# Designing a minibinder against Helicobacter lipopolysaccharide heptosyltransferase I

Target, lipopolysaccharide heptosyltransferase I from Helicobacter: MGGGGYKILINPFSNACQYTLSQKGWLKLIEQICQNSLFTPIVITYPKVYEKFIQDKAEYEGNTQALSRLVIIKNDEKILNLVALIEQMDCVISTSTGPIHIASNLRIPSIGLYPKFDMVRWGTYSKDYVFIPRPKVSLSPKQEQSIILSTLAKLSIKFRS

Starting minibinder: MDPEVERQIEEFFPDEELRELMREVLRLLGEGPGAHSRLVASAQATMRHFAERLGDPEERRAIHREFLLYLLEIARSRN

Predicted starting complex, target first:
């Protein structure tokens, strides 16, 4: 298999999650993973989300050179294609949506960015979560930075062999 | 199999063929009842996620069956 480092799928897409990082928060997390050569960061898009994700990435004002290391896979919406792609990953970082549960069934390590309710109801094989607090309006920059740092710490622990 | 895991399988899976596929996946993995319960719940969540995109019940069942067969193949190849 080509490419160096551990393949880390980041799924920022969420139709049903109550609370998650802002799009800028997700791109900041991706940027931070891109800066670590131990990892190959991957986002799998599908037709409904592709154009918006590309636009959000283009508007992101962080380290765009680091973000060039992000691998973006354009997938169709066929279920077995997504399953096969996730099977190739070393870890999945996701909201509480289909991709993290696919990873759970495949026993691919995962880190769920979860509200408390989802930890109880939608647990995964890895049982590894970063808590998303309920915001009054939206998560503050400090809250998002804390979530990002916790996620990076968990990722580092999983892959320090 | 743990009685609570068996109850989840019977509750979450629509027919005996699908239930037996799930049971065989769990048997091959050799995990404890806690992990089994989470794997059953994740399989339900996965199937529900994909079923929301499919209106035809026969197509839904076919996709669920293909998914469970894929999990079984992976479990067999890694054991």
């Amino acid at each position: 298999m080509g490419g160096g480092g551990y393949k880390i799928l980041i799924n920022p897409f969420s139709n049903a999650c109550q609370y998650t990082l802002s799009q800028k928060g997700w791109l900041k997390l991706i940027e931070q993973i891109c800066q670590n050569s131990l990892f190959t960061p991957i986002v799998i898009t599908y037709p409904k989300v592709y154009e918006k994700f590309i636009q959000d990435k283009a508007e992101y004002e962080g380290n765009t050179q680091a973000l060039s290391r992000l691998v973006i896979i354009k997938n169709d919406e066929k279920i077995l294609n997504l399953v096969a792609l996730i099977e190739q990953m070393d870890c999945v970082i996701s909201t509480s949506t289909g991709p993290i549960h696919i990873a759970s069934n495949l026993r691919i390590p995962s880190i769920g960015l979860y509200p408390k309710f989802d930890m109880v109801r939608w647990g995964t094989y890895s049982k590894d979560y970063v808590f998303i607090p309920r915001p009054k309006v939206s998560l503050s920059p400090k809250q998002e930075q804390s979530i990002i740092l916790s996620t990076l710490a968990k990722l580092s622990i999983k892959f320090r062999s | 199999m743990d009685p609570e895991v068996e109850r989840q399988i019977e509750e979450f899976f629509p027919d005996e063929e699908l239930r037996e596929l799930m049971r065989e996946v769990l048997r091959l993995l050799g995990e404890g009842p806690g992990a089994h319960s989470r794997l059953v719940a994740s399989a339900q969540a996965t199937m529900r996620h994909f079923a929301e995109r499919l209106g035809d019940p026969e197509e839904r069942r076919a996709i669920h069956r293909e998914f469970l067969l894929y999990l079984l193949e992976i479990a067999r190849s890694r054991n």

Every structure and binding effect described here comes from computation, not experiment.

## Binder helix 3 and the target's H101 region

How does T46V/L54I compare with the starting design?

Prediction: The pair is expected to enhance affinity. In binder helix 3, T46 packs against target I102 and hydrogen-bonds to its backbone and to target N105. Valine, similar in shape but nonpolar, gives up those bonds and rests on target H101 and I102. Binder position 54, in a loop, has no lasting target contact either way. Nonpolar packing at 46 may explain the gain, though neither mutation is tested alone. This mutant becomes the baseline, the design to beat.

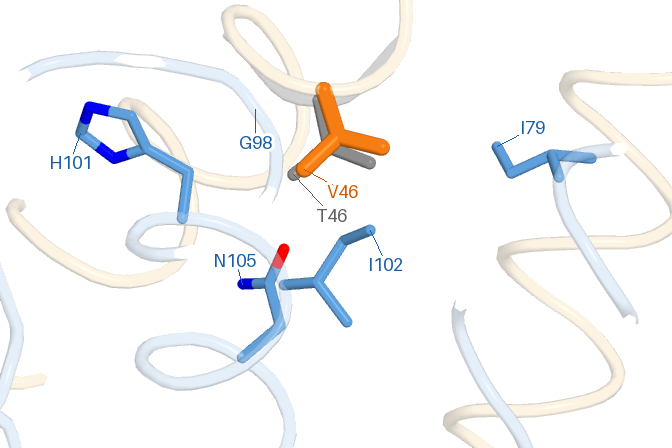
T46V near target H101, I102 and N105, with the old side chain in gray, the new one in orange and target residues in blue. In every panel, a dashed line is a polar contact in that particular model; a bond that most other predictions lack is treated as absent in the text.

What happens with S42L/R53F?

Prediction: The mutant binds far more weakly in the model, and no reliable pose emerges. In baseline helix 3, S42 hydrogen-bonds to target H101 and S104, while R53 forms a salt bridge with target E77. Neither replacement side chain can make those bonds, and leucine may also crowd the serine's site. Either mutation could be responsible, and the baseline stays.

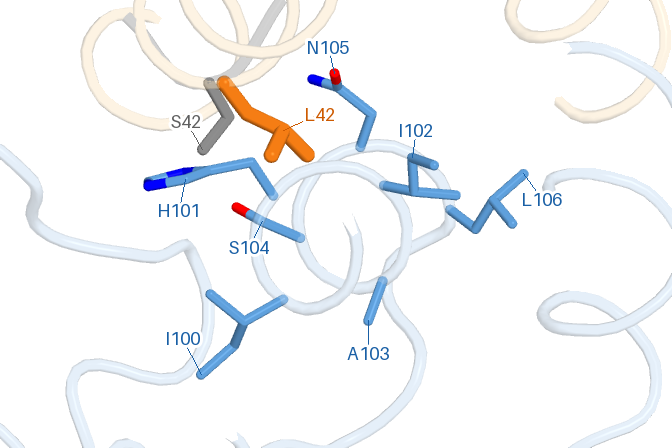
S42L laid onto the earlier design's pose, near target H101, S104 and N105.

## Helices 3 and 4 around target I79 and V83

What does adding a hydroxyl through F67Y do?

Prediction: It strongly stabilizes the modelled complex. In binder helix 4, F67 packs against target I79, V83 and N105. Tyrosine keeps that packing and adds a hydrogen bond to N105, while binder R38 gains contact with target Y125. A ring with a polar tip seems well suited to a site where nonpolar side chains border an amide. F67Y joins the baseline.

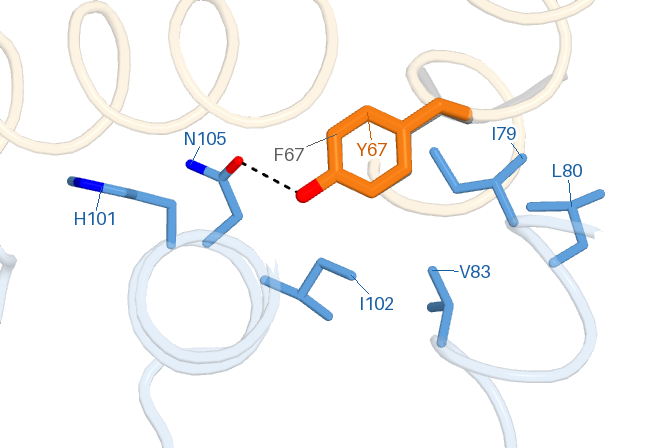
F67Y among target I79, V83 and N105.

How does H49F/I74A fare?

Prediction: Predicted affinity is higher. In binder helix 3, H49 lies against target T97 and G98, whereas phenylalanine reaches a nonpolar patch formed by target I79, L82, G98 and P99. In helix 4, shortening I74 to alanine nearly removes its contact with target E87 and L106.

Other binder residues adjust: I63 gains target L80, Y70 gains A84 and E87, F50 loses L82 and I102, and R38 loses Y125. Covering the nonpolar patch plausibly helps, but the result belongs to the pair, and both mutations are carried forward.

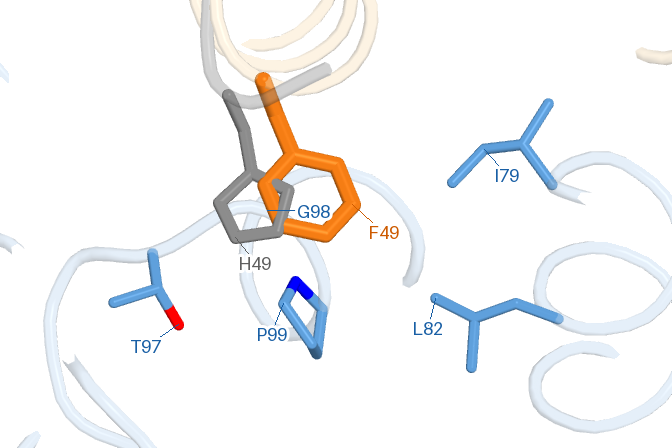
H49F beside target I79, L82, T97, G98 and P99.

## The contacts with target W122, L80 and I79

What follows from shortening side chains with R48T/E66G?

Prediction: Predicted affinity is essentially unchanged. Binder R48, in helix 3, packs on target W122 but sits near the like-charged target R121, and threonine engages neither. In helix 4, glycine all but abandons E66's contact with target L80. Lost packing may be offset by less repulsion, or these contacts may matter little. The baseline is retained.

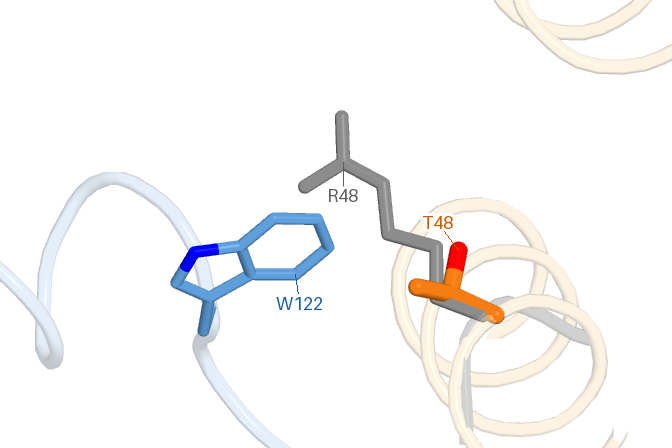
R48T next to target W122.

Does Q44H alter binding?

Prediction: The mutant is level with the baseline by the score. Binder Q44, in helix 3, only grazes target W122, while histidine packs against it. The added contact apparently contributes little, and the mutation is not kept.

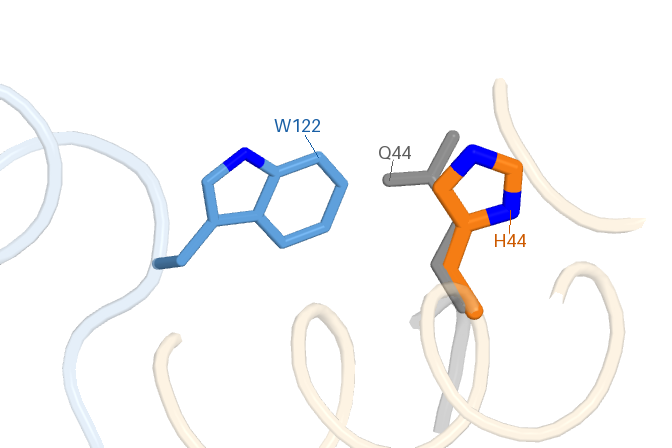
Q44H next to target W122.

What if aromatic rings give way to branched side chains in F49V/F50I?

Prediction: The mutant is expected to bind about as tightly as the baseline. In binder helix 3, V49 keeps target I79 but loses L82, G98 and P99, and I50 packs on I79 as F50 does. Binder Y67 picks up target L80 as I63 releases it. Smaller nonpolar residues therefore seem sufficient here, so the breadth of F49's contacts is not essential. The baseline stands.

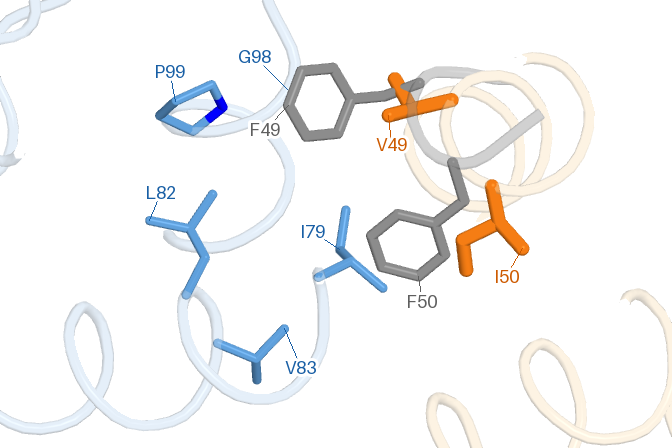
F49V/F50I near target I79, L82, G98 and P99.

How does the complex respond to A43K/R53Y?

Prediction: The pair is predicted to destabilize it greatly. Binder position 43, in helix 3, keeps its backbone hydrogen bond to target N105. Further along that helix, R53 rests on target I79 in this baseline, and tyrosine touches both I79 and target Y46. These contacts do not explain the drop, and neither mutation is adopted.

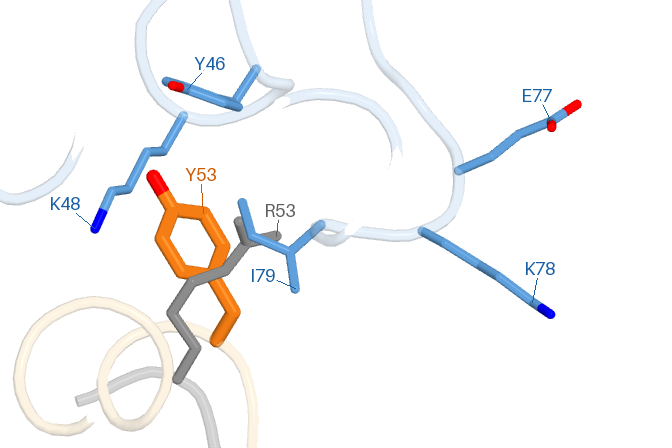
R53Y near target Y46, E77 and I79.

## The binder's loop and helix 4, facing target E87 and N105 to R107

Where does E31K/Y67Q leave the design?

Prediction: Predicted affinity is far lower, and the binder's placement becomes uncertain. Binder loop residue E31 forms a salt bridge with target R107 and both hydrogen-bonds to and packs on target Y125. Lysine would bring positive charge toward that arginine. Glutamine at binder position 67 removes the ring that lies on target V83 and N105. Both mutations could do harm, and both are discarded.

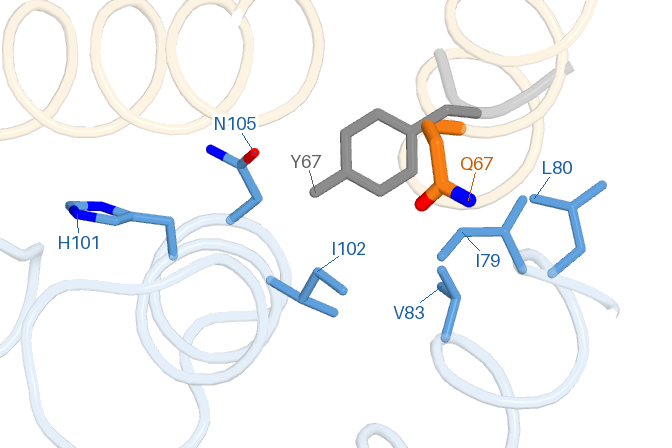
Y67Q laid onto the earlier design's pose, near target V83 and N105.

What is the effect of R78S?

Prediction: No real change in affinity is expected. At the end of binder helix 4, R78 hydrogen-bonds to the backbone of target L106 but lies close to the positive target R107. Serine loses the bond and the charge, and only brushes R107. The two effects may cancel, and the baseline keeps its arginine.

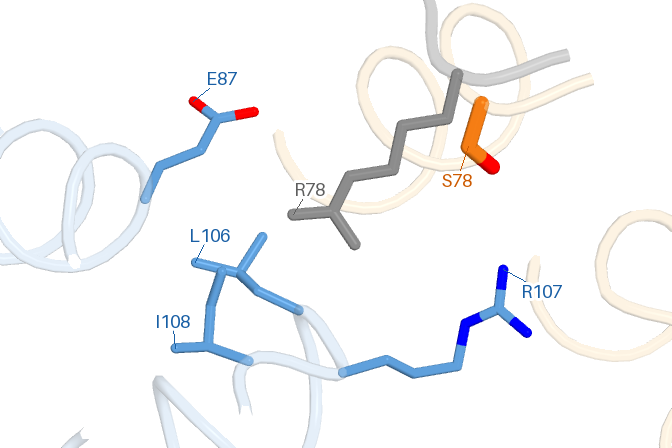
R78S near target E87, L106 and R107.

How do the polar substitutions I63N/A74S perform?

Prediction: They leave the modelled complex about as stable as before. In binder helix 4, I63 packs on target I79 and L80, whereas asparagine makes no lasting contact. S74 adds a hydrogen bond to target E87, which alanine scarcely reaches. This could be an even trade or a pair of minor effects. Neither mutation is carried forward.

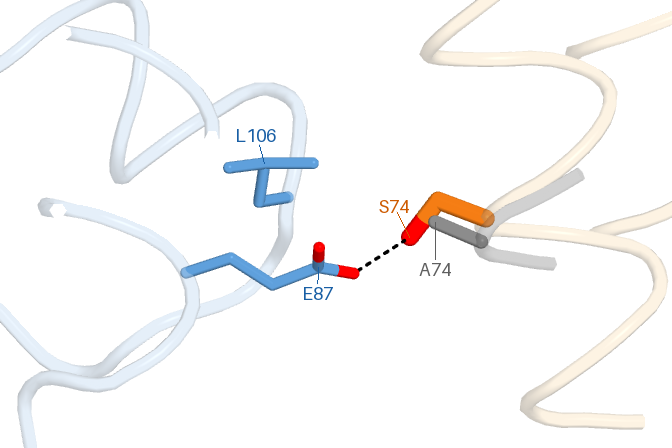
A74S beside target E87 and L106.

Does the larger ring of Y70W make a difference?

Prediction: The computed affinity hardly moves. Binder Y70, in helix 4, packs on target V83, A84, E87 and L106 and hydrogen-bonds to E87. Tryptophan preserves that bond and the packing on V83 and A84, but not the rest. The site seems to accept the larger ring without rewarding it, so tyrosine stays.

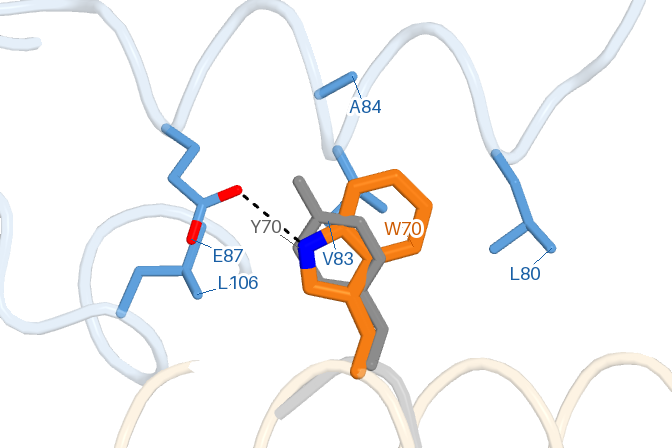
Y70W near target V83, A84, E87 and L106.

## Helices 3 and 4, from target W122 to I79

What comes of A41L/A43E?

Prediction: This mutant is inferior by the score. In binder helix 3, A41 hardly reaches target W122, and leucine merely skims W122 and R121. E43 loses the backbone hydrogen bond that A43 makes to target N105, although binder S42 gains a bond to N105.

Farther away, binder E31 loses its salt bridge to target R107 and its hydrogen bond to Y125, and binder L29 trades packing on R107 for a backbone hydrogen bond. The weakened loop contacts may account for the decline, but which mutation causes it is unclear. The baseline holds.

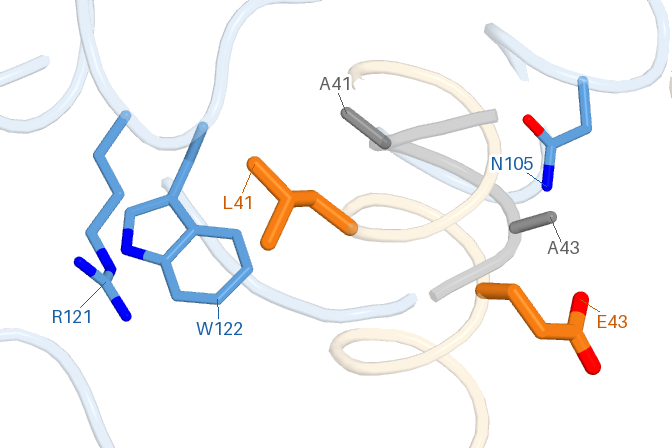
A41L/A43E near target N105, R121 and W122.

What does introducing a charge with F49R do?

Prediction: It is expected to reduce affinity sharply, leaving no dependable pose. Binder F49 covers target I79, L82, G98 and P99, a surface with no acidic side chain to pair with arginine. Histidine, phenylalanine and valine all appear at this position in well-defined complexes, so the likely cost is burying a long, charged side chain. F49 is retained.

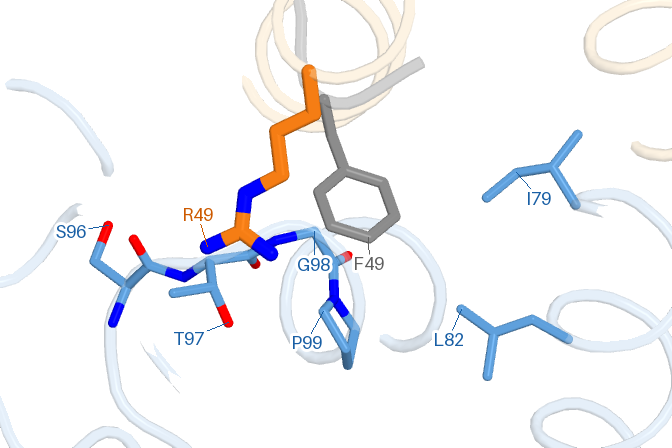
F49R laid onto the earlier design's pose, near target I79, L82, G98 and P99.

How does Y70L/R78N compare with the baseline?

Prediction: The two designs are about equal by the score. In binder helix 4, leucine gives up Y70's broad packing and its hydrogen bond to target E87, only grazing target L80 and V83. N78 loses the bond to the backbone of target L106 and removes the charge near target R107. This stretch of the helix appears permissive despite its many contacts. The baseline is unchanged.

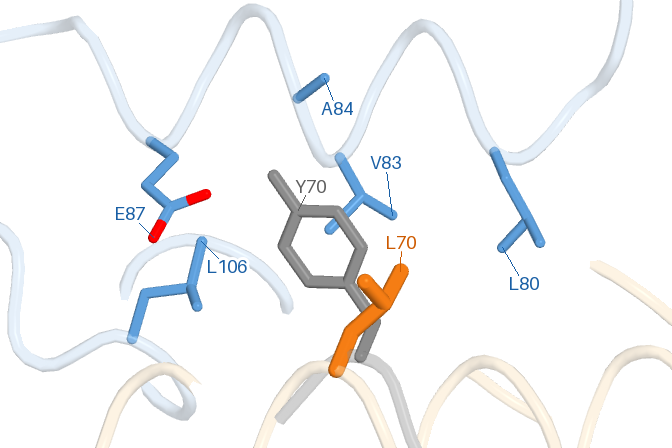
Y70L near target L80, V83, E87 and L106.

What happens when R53A trims the side chain?

Prediction: The mutant is predicted to bind much as the baseline does. Alanine gives up binder R53's packing on target I79, and binder I63 loses contact with target L80. The arginine seems dispensable in this baseline, but removing it brings no gain, so it stays.

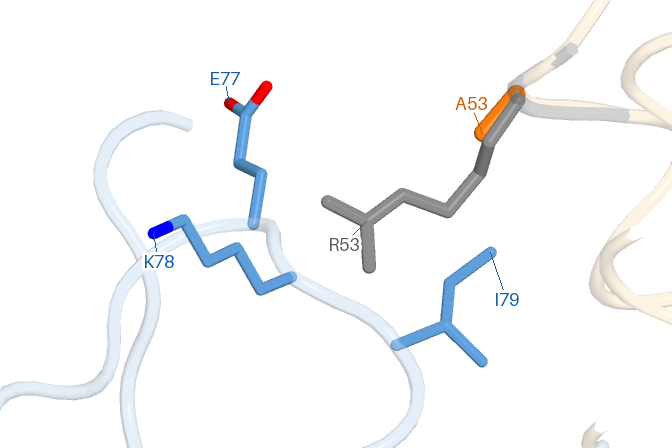
R53A near target E77, K78 and I79.

What does Y67Q do on its own?

Prediction: It is predicted to bind far more weakly, with no well-defined pose. Binder Y67 packs on target V83 and N105 and hydrogen-bonds to N105. Glutamine can form hydrogen bonds but lacks the broad, rigid ring, which suggests that a polar tip needs aromatic packing behind it. This mutation alone could account for the E31K/Y67Q result, leaving the effect of E31K unknown. Y67 is kept.

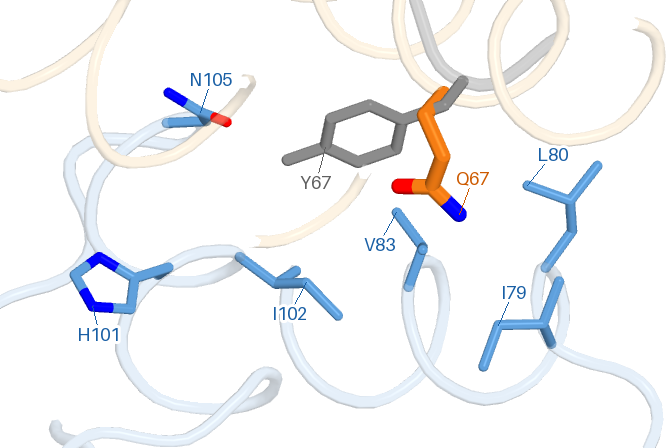
Y67Q laid onto the earlier design's pose, near target I79, V83 and N105.

How does V46R/Y67F turn out?

Prediction: The pair heavily destabilizes the modelled complex, and the binder cannot be placed with confidence. Arginine would put bulk and charge where binder V46 fits against target H101 and I102. Phenylalanine at binder position 67 removes the hydroxyl that bonds to target N105, reversing an earlier large gain. Designs with F67 do have defined poses, so V46R probably adds harm of its own. Neither mutation is kept.

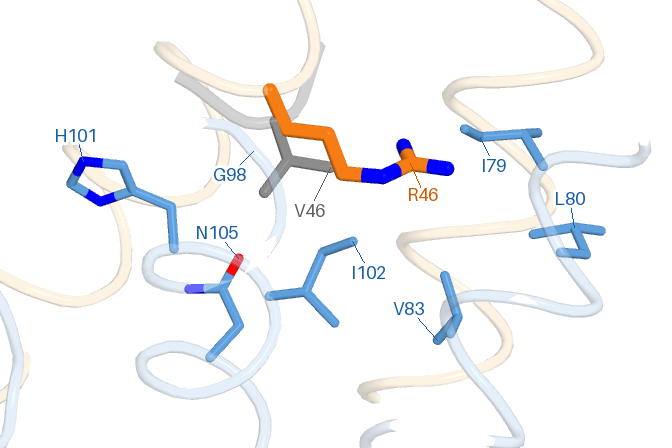
V46R laid onto the earlier design's pose, near target H101, I102 and N105.

What about the uncharged, flexible side chain of R53M?

Prediction: Predicted affinity is much lower, and the binder shifts on the target. Where binder R53 rests on target I79, methionine packs against target F13, Y46 and V49. Binder A41 gains contacts with target W122, and binder V46 with G98. However, binder L29 and E31 lose their hold on target R107, and E31 loses its hydrogen bond to Y125.

Since alanine is tolerated at 53, losing arginine is an unlikely cause. A large hydrophobic residue may instead draw the binder toward another patch, an idea consistent with the mutants containing R53F and R53Y. The baseline remains.

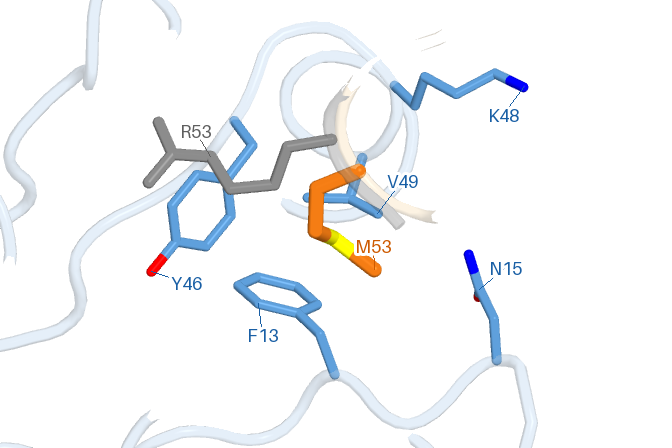
R53M near target F13, Y46 and V49, with the old binder laid onto the new pose.

## What the target wants from a binder

The best design carries T46V/H49F/L54I/F67Y/I74A and is far superior to the start by the score.

Final minibinder: MDPEVERQIEEFFPDEELRELMREVLRLLGEGPGAHSRLVASAQAVMRFFAERIGDPEERRAIHREYLLYLLEAARSRN

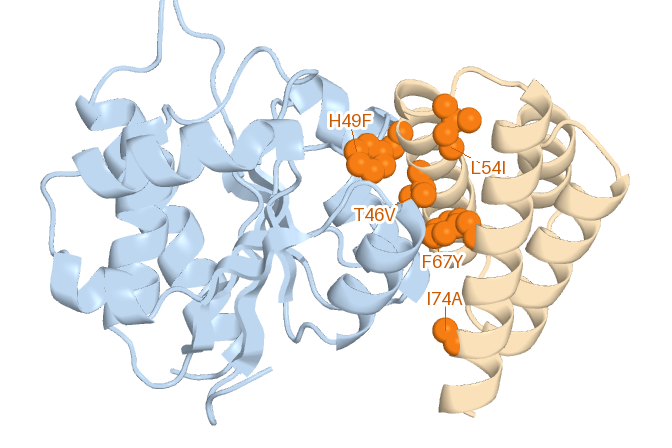
The whole final complex, with the target in pale blue, the binder in pale orange and side chains that differ from the start as orange spheres.

Most clearly, the predictions favor tyrosine at binder position 67, with its ring on target V83 and a hydrogen bond to N105. In helix 3, they favor a compact residue such as valine at 46, against target H101 and I102, and nonpolar residues at 49 and 50, against target I79.

On less direct evidence, they favor keeping binder S42 bonded to target H101 and S104, alanine at 43 beside target N105, and binder E31 paired with target R107 and Y125. Binder positions 44, 48, 63, 66, 70, 74 and 78 accept the alternatives tried with little predicted effect.

The predictions argue against arginine at binder position 49, loss of the ring or hydroxyl at 67, and methionine at 53. Arginine at 46, leucine at 42, long charged residues at 43 and aromatic residues at 53 also look best avoided, though each is seen only alongside another mutation.